# Mutating a nanobody against a Bacteroidota ABM domain

The target, an ABM domain-containing protein from Bacteroidota, or possibly one domain of it: MYTHIVSFKVKEGEGITFVELQKFEELTEAKPAGLDHFHIFKDRNEKNRYFLVEYWNSKEDKDRVESSKEHHLFHEHRKLIIDQKYETYECDVII

The starting binder, a 113-residue nanobody: QVQLVESGGGLVQPGRSLRLSCAASGYISSDALWAWYRQAPGKQRELVASIFGSGVTTYADSVKGRFTISRDNGKNTVYLQMNSLKPEDTAVYYCNVGPRDYWGQGTQVTVSS

Structure prediction before any mutation:
């Protein structure tokens, strides 16, 4: 199982919007064949720091979704509410 | 098949207001994400405003405080109230439901003296 982890800094006051947007992408019918499940974590210490952890059946499934025009349009919505600098980690589930 | 029809554009003077409408034919989920985009000549299409099924809204920084997105819960229709229009708001305005890669024909807004 392939895991995609992203750390976001969300703009002040946009936390609810960020959660709505991520739930919309992850749970809608427009979405995403091969996504097994996901979690959103809010950092207890750093204000406005969020982590998205996605579990994919394969890297190929994630890459296909990421290249879609729909995913590109989704990113345009997210750009309005996050700082543009973010960190990404690509992992395999070991246990 | 869903079709999107934008209306309400026109030629107006700076400082004036316009109200855009977008009507969808066909089924649209009550939790769909509606959005307005615009494209000025020689520029990429940009997101202007969005509204979630929950009623939560987002706005581009360039329009905050001037534009208001809203939806009619019973009519498959989204609106964009555009106040205090500026020449830089000149563009073709498109609505989108999705985010999905299908678009209406757009409505032209021209803000000029």
């Amino acid at each position: 199982m392939y895991t995609h982890i992203v750390s976001f800094k969300v703009k002040e006051g946009e936390g609810i919007t960020f959660v709505e947007l991520q739930k919309f992408e992850e749970l809608t019918e427009a979405k995403p064949a091969g996504l097994d499940h996901f979690h959103i974590f809010k950092d207890r210490n750093e204000k406005n720091r969020y982590f998205l952890v996605e579990y994919w059946n394969s890297k190929e499934d994630k890459d296909r979704v990421e290249s879609s025009k729909e995913h590109h349009l989704f990113h345009e919505h997210r750009k309005l509410i996050i700082d543009q600098k973010y960190e990404t980690y690509e992992c395999d589930v070991i246990i | 098949q869903v079709q999107l029809v934008e209306s309400g554009g026109g030629l107006v003077q700076p400082g004036r207001s316009l109200r855009l409408s977008c009507a969808a034919s066909g089924y649209i989920s009550s939790d769909a994400l509606w959005a307005w985009y615009r494209q000025a000549p020689g520029k990429q299409r940009e997101l202007v405003a969005s509204i979630f099924g929950s009623g939560v809204t987002t706005y581009a920084d360039s329009v905050k405080g001037r534009f208001t997105i809203s939806r009619d819960n019973g009519k498959n229709t989204v609106y964009l109230q555009m106040n205090s229009l500026k020449p830089e708001d000149t563009a073709v305005y498109y609505c989108n439901v999705g985010p999905r890669d299908y678009w209406g024909q757009g409505t032209q807004v021209t803000v000029s003296s």

The target's site is mostly helical, offering hydrophobic L21, F24, L73, F74, L80 and I81 among polar T17, E20, K69, E70, E76 and H77. Nanobody numbering is sequential, not an antibody scheme. Every structure and binding change here comes from a prediction model, not from measurement.

## L33H

Q: The binder's L33, in CDR1, lies against target F24 and H77. Does L33H impair predicted binding?

A: Yes, severely. The model cannot place this candidate confidently. A polar ring probably suits this aromatic patch less well than leucine.

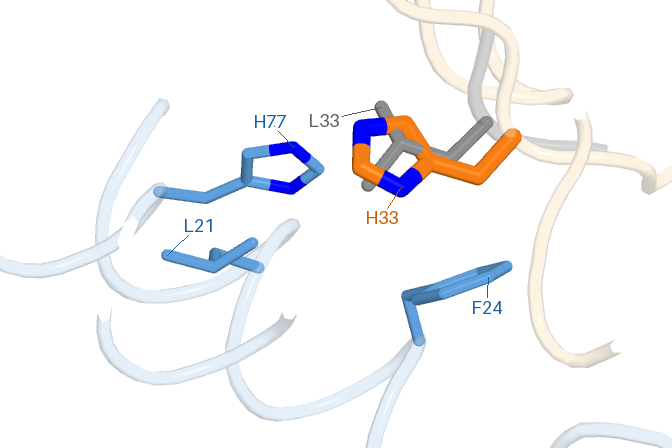
L33H near target L21, F24 and H77, with the old side chain gray, the new one orange and target residues blue. In every panel, a dashed line is a polar contact in that particular model; the text follows the consensus of the predictions, so the two can differ.

## D31T and L33P

Q: In CDR1, D31 grazes target F24, while L33 meets F24 and H77. Should I expect D31T with L33P to change binding?

A: Yes, the prediction worsens, and the binding geometry is uncertain. Proline may remove useful packing, but the two effects cannot be separated.

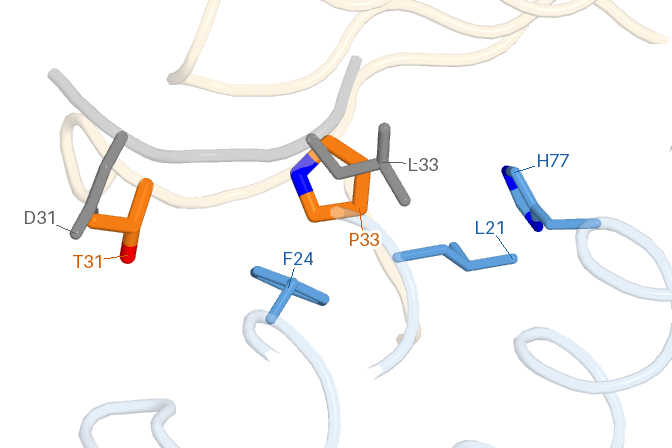
L33P and D31T, with target L21, F24 and H77.

## Y59N

Q: Y59, in CDR2, only brushes target L80. Is Y59N worth pursuing?

A: Not for predicted binding, which is about unchanged. Asparagine brushes L80 too, suggesting the ring adds little. Binder Y37 loses its hydrogen bond to target H77 without evident cost.

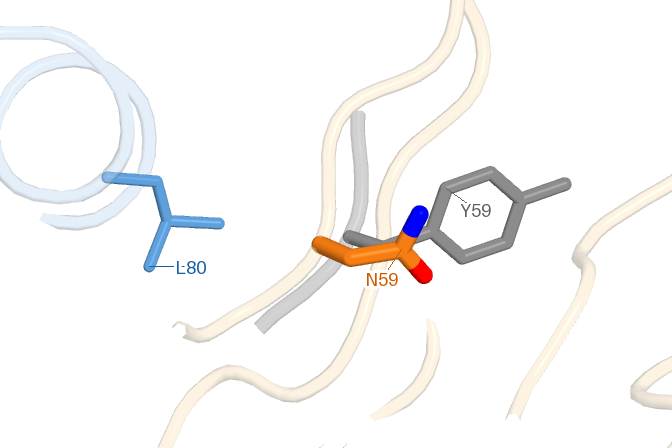
Y59N beside target L80.

## A35G

Q: A35, in CDR1, has slight contact with target H77. Briefly: A35G and predicted binding?

A: It improves, and this becomes the current lead. Glycine's own contact stays slight, but binder T58 gains a hydrogen bond to target E14 and packing against L80. Removing a methyl group may let the surfaces settle differently.

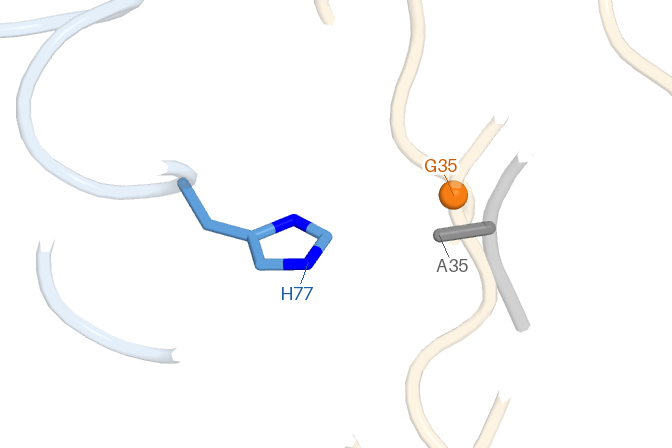
A35G beside target H77.

## F52L

Q: F52, in CDR2, rests against target T17, E20 and L21. Does F52L push predicted affinity up or down?

A: Up, so it joins A35G in the current lead. Leucine keeps E20 and L21 and trades T17 for F24, although binder T58 loses its E14 bond and T17 contact. A smaller, branched side chain may fit better beside the target's F24.

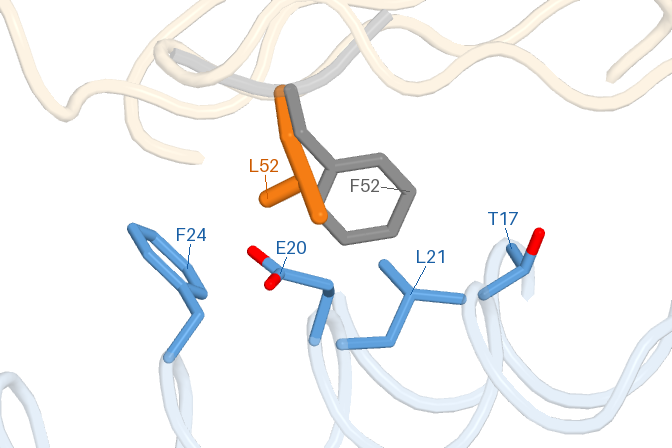
F52L with target T17, E20, L21 and F24.

## Y59R and R100K

Q: Y59 skims target L80, and R100, in CDR3, skims E70 and L73. Does Y59R with R100K impair predicted binding?

A: No, it improves binding, and both enter the current lead. K100 settles against target E70, R59 lightly meets E14 and L80, and binder V56 gains E20. Positive charges near glutamates plausibly help, but neither mutation can be credited alone.

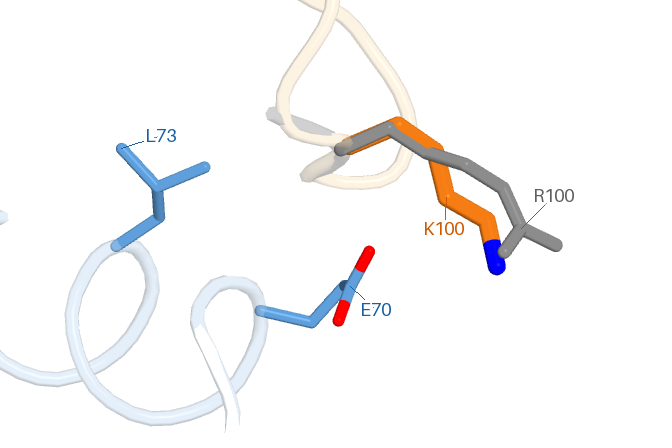
R100K with target E70 and L73.

## S50D

Q: S50, in CDR2, touches target H77 and hydrogen-bonds to it. Should I expect S50D to leave binding intact?

A: No, predicted binding worsens. Aspartate keeps both interactions, but binder L52 and P99 lose target F24, and V56 loses E20. The charge may be awkward to bury, disturbing nearby packing.

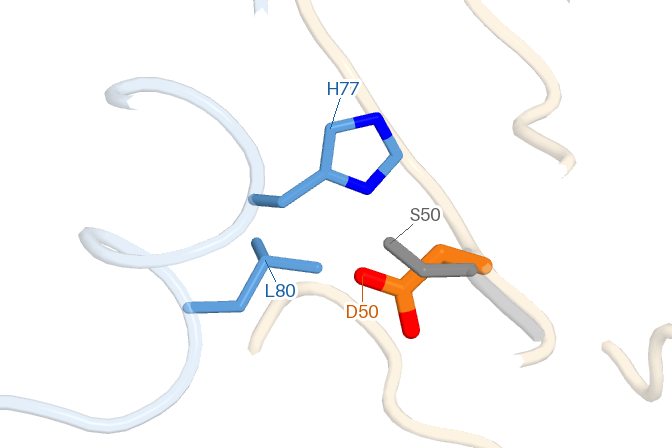
S50D with target H77 and L80.

## L33P

Q: In the current lead, L33 reaches target L21, F24 and H77. Is L33P alone worth pursuing?

A: No, it is predicted to bind far worse. Proline retains only F24, which binder L52 loses. Together with L33H, this suggests the position needs both leucine's reach and its hydrophobicity.

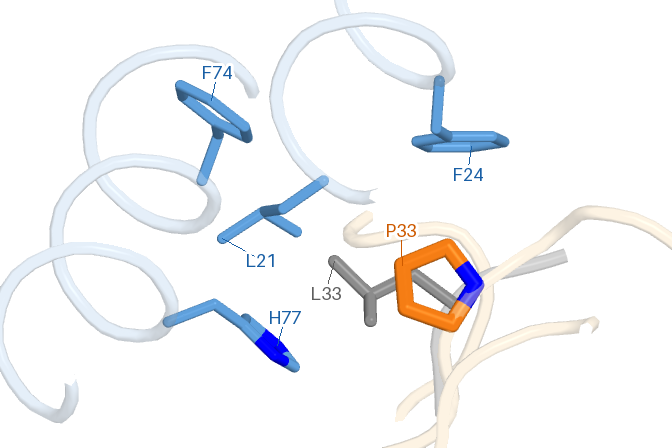
L33P with target L21, F24, F74 and H77.

## R59Y and P99L

Q: R59 brushes target E14 and L80, while P99, in CDR3, nestles against F24, L73 and F74. Briefly: R59Y with P99L, and predicted binding?

A: It is greatly impaired. Y59 brushes only L80, and L99 keeps proline's three partners, but binder L52 loses F24 and V56 loses E20. The lost charge, an altered CDR3 shape or both could be responsible.

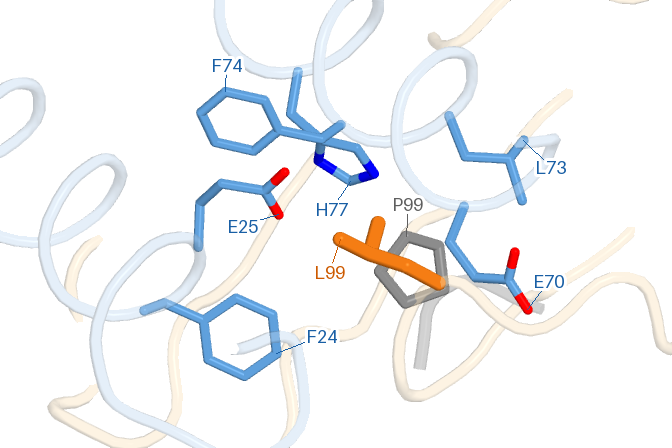
P99L with target residues including F24, L73 and F74.

## L52F

Q: L52 now contacts target E20 and F24. Which way does restoring phenylalanine, L52F, push predicted affinity?

A: Down, sharply. The ring returns to target T17, E20 and L21 and misses F24, while binder L33 loses L21 and S50 loses packing against H77. The bulkier ring seems to displace its neighbours, consistent with the earlier gain from leucine.

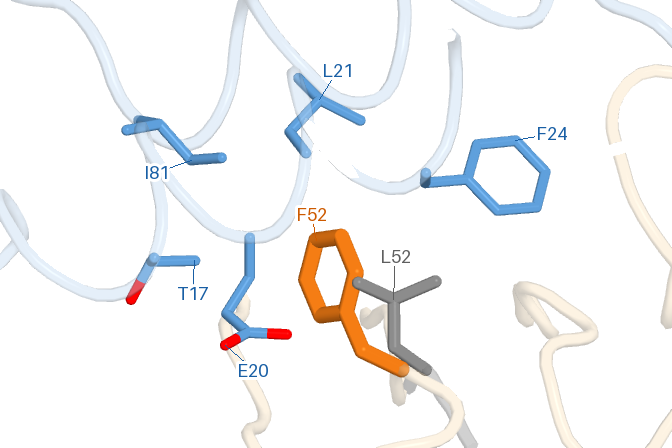
L52F with target T17, E20, L21, F24 and I81.

## G98L

Q: G98, in CDR3, hardly reaches target F24. Does G98L impair predicted binding?

A: No, binding stays about level, and the current lead stands. Leucine meets target F24, E70, L73 and F74, but binder P99 gives up L73 and F74 for T28. One hydrophobic residue apparently takes over from another.

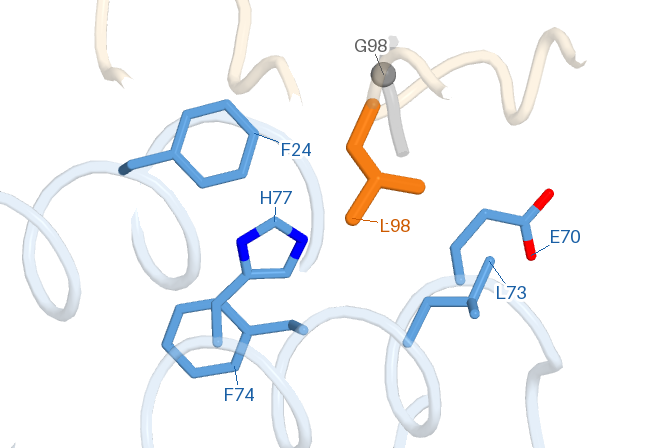
G98L with target F24, E70, L73, F74 and H77.

## T58S

Q: T58, in CDR2, leans on target L80 and I81. Should I expect T58S to change binding?

A: Yes, for the worse in the model. Serine keeps L80 but loses I81, and binder V56 loses target E20. Threonine's methyl group probably supplies useful hydrophobic contact.

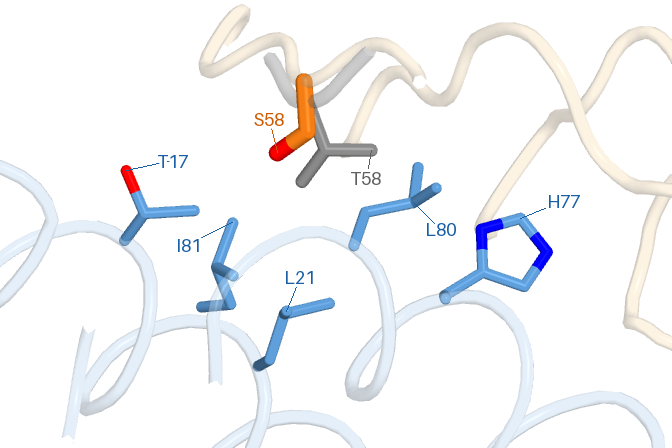
T58S with target residues including L80 and I81.

## D101F

Q: D101, in CDR3, forms a salt bridge with target K69. Is D101F worth pursuing?

A: Not for predicted binding, which hardly moves. Phenylalanine covers target E70, L73 and F74, while binder P99 again exchanges L73 and F74 for T28. Either the new packing offsets the lost bridge, or the bridge contributes little.

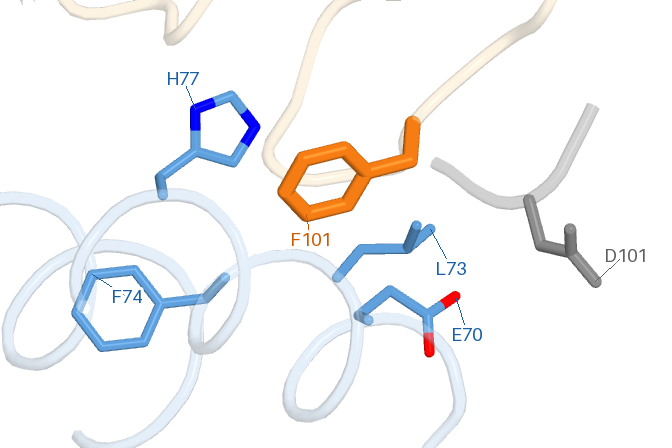
D101F with target E70, L73, F74 and H77, the old binder laid onto the new pose.

## D101P

Q: The current lead retains D101 and its bridge to target K69. Briefly: D101P and predicted binding?

A: Little effect. Proline touches target K69 and E70 without a charge pair. With both substitutions tolerated, the bridge looks dispensable.

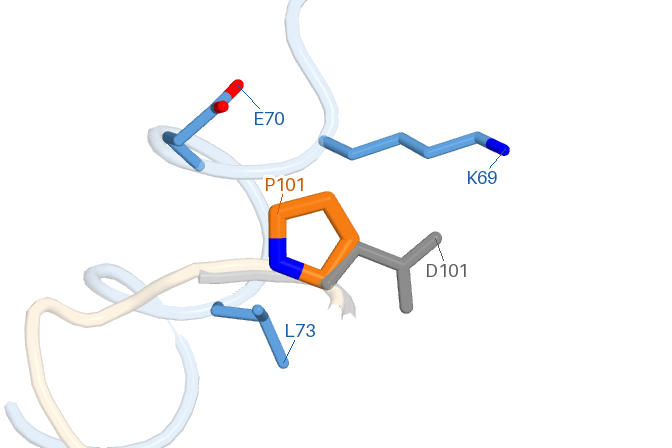
D101P with target K69, E70 and L73.

## D31Y

Q: D31 sits at the interface's edge, just grazing target F24. Does D31Y move predicted affinity up or down?

A: Far down. Tyrosine reaches target T28, binder Y37 bonds to E76, and P99 swaps L73 and F74 for E70. P99 loses those same contacts harmlessly with G98L and D101F, so the contacts leave this drop unexplained.

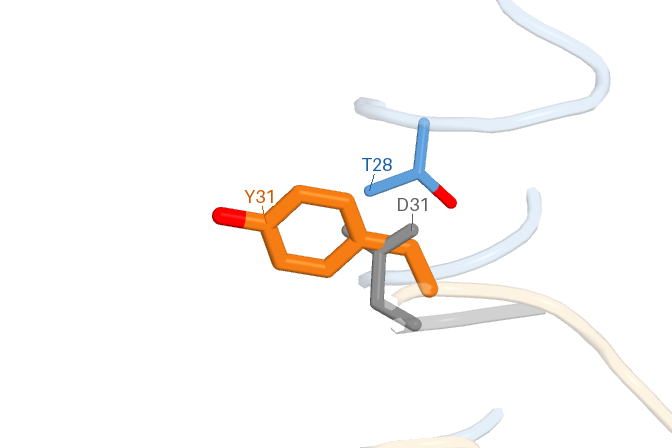
D31Y beside target T28.

## S54R

Q: S54, in CDR2, makes only marginal contact with target E20. Does S54R impair predicted binding?

A: Yes. Arginine finds no stable partner on the target, despite the nearby glutamate. Losing so faint a contact does not readily explain the decline.

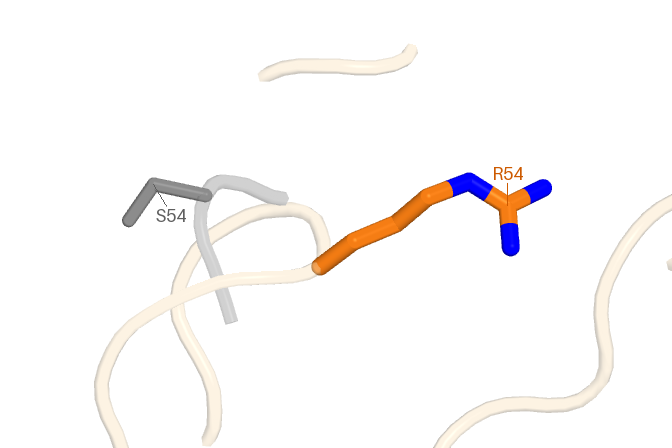
S54R, the old binder laid onto the new pose, with no target residue close enough to draw.

## L52I and P99V

Q: L52 meets target E20 and F24, and P99 meets F24, L73 and F74. Should I expect L52I with P99V to leave binding intact?

A: No, the prediction is worse. Both keep their partners and I52 adds target L21, but binder V56 loses E20. Branching close to the backbone may fit less well, though either mutation could be the cause.

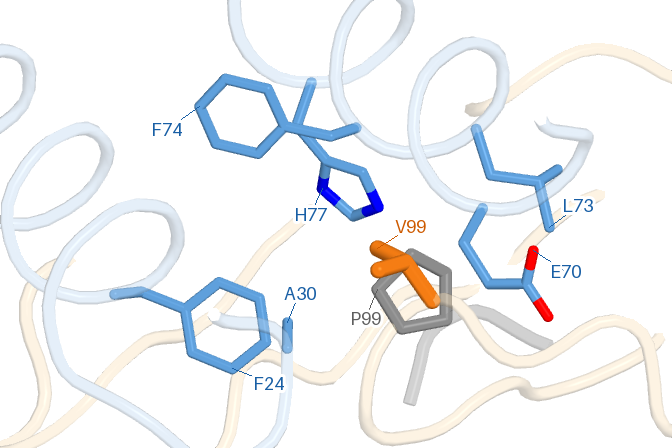
P99V with target residues including F24, L73 and F74.

## What this target wants

The best design carries A35G, F52L, Y59R and R100K: QVQLVESGGGLVQPGRSLRLSCAASGYISSDALWGWYRQAPGKQRELVASILGSGVTTRADSVKGRFTISRDNGKNTVYLQMNSLKPEDTAVYYCNVGPKDYWGQGTQVTVSS

Its modelled interface is confident, and it is predicted to bind far better than the starting nanobody.

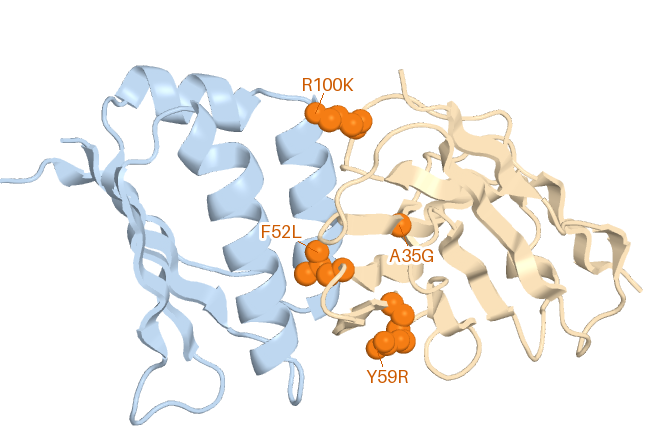
The final complex, target pale blue and binder pale orange, with side chains changed from the start as orange spheres.

The predictions favor a closely fitted hydrophobic core. Binder L33 and L52 cover target L21, F24 and E20 between them, P99 covers F24, L73 and F74, and T58 reaches L80 and I81. Framework L47 and W103, never varied, add contact with target L80 and L73 respectively.

Beside target H77, the model prefers small, neutral side chains: glycine at binder position 35 and hydrogen-bonding serine at 50. Binder R59 and K100, near target E14 and E70, are favored as a pair. Positions 98 and 101 tolerate the hydrophobic substitutions tried, without gain.

The predictions argue against histidine or proline at binder position 33, phenylalanine at 52, aspartate at 50, serine at 58, tyrosine at 31 and arginine at 54. Proline is the safer choice at 99, although its replacements are tested only alongside other mutations. Extra contacts alone do not earn a better prediction, especially when they displace existing packing.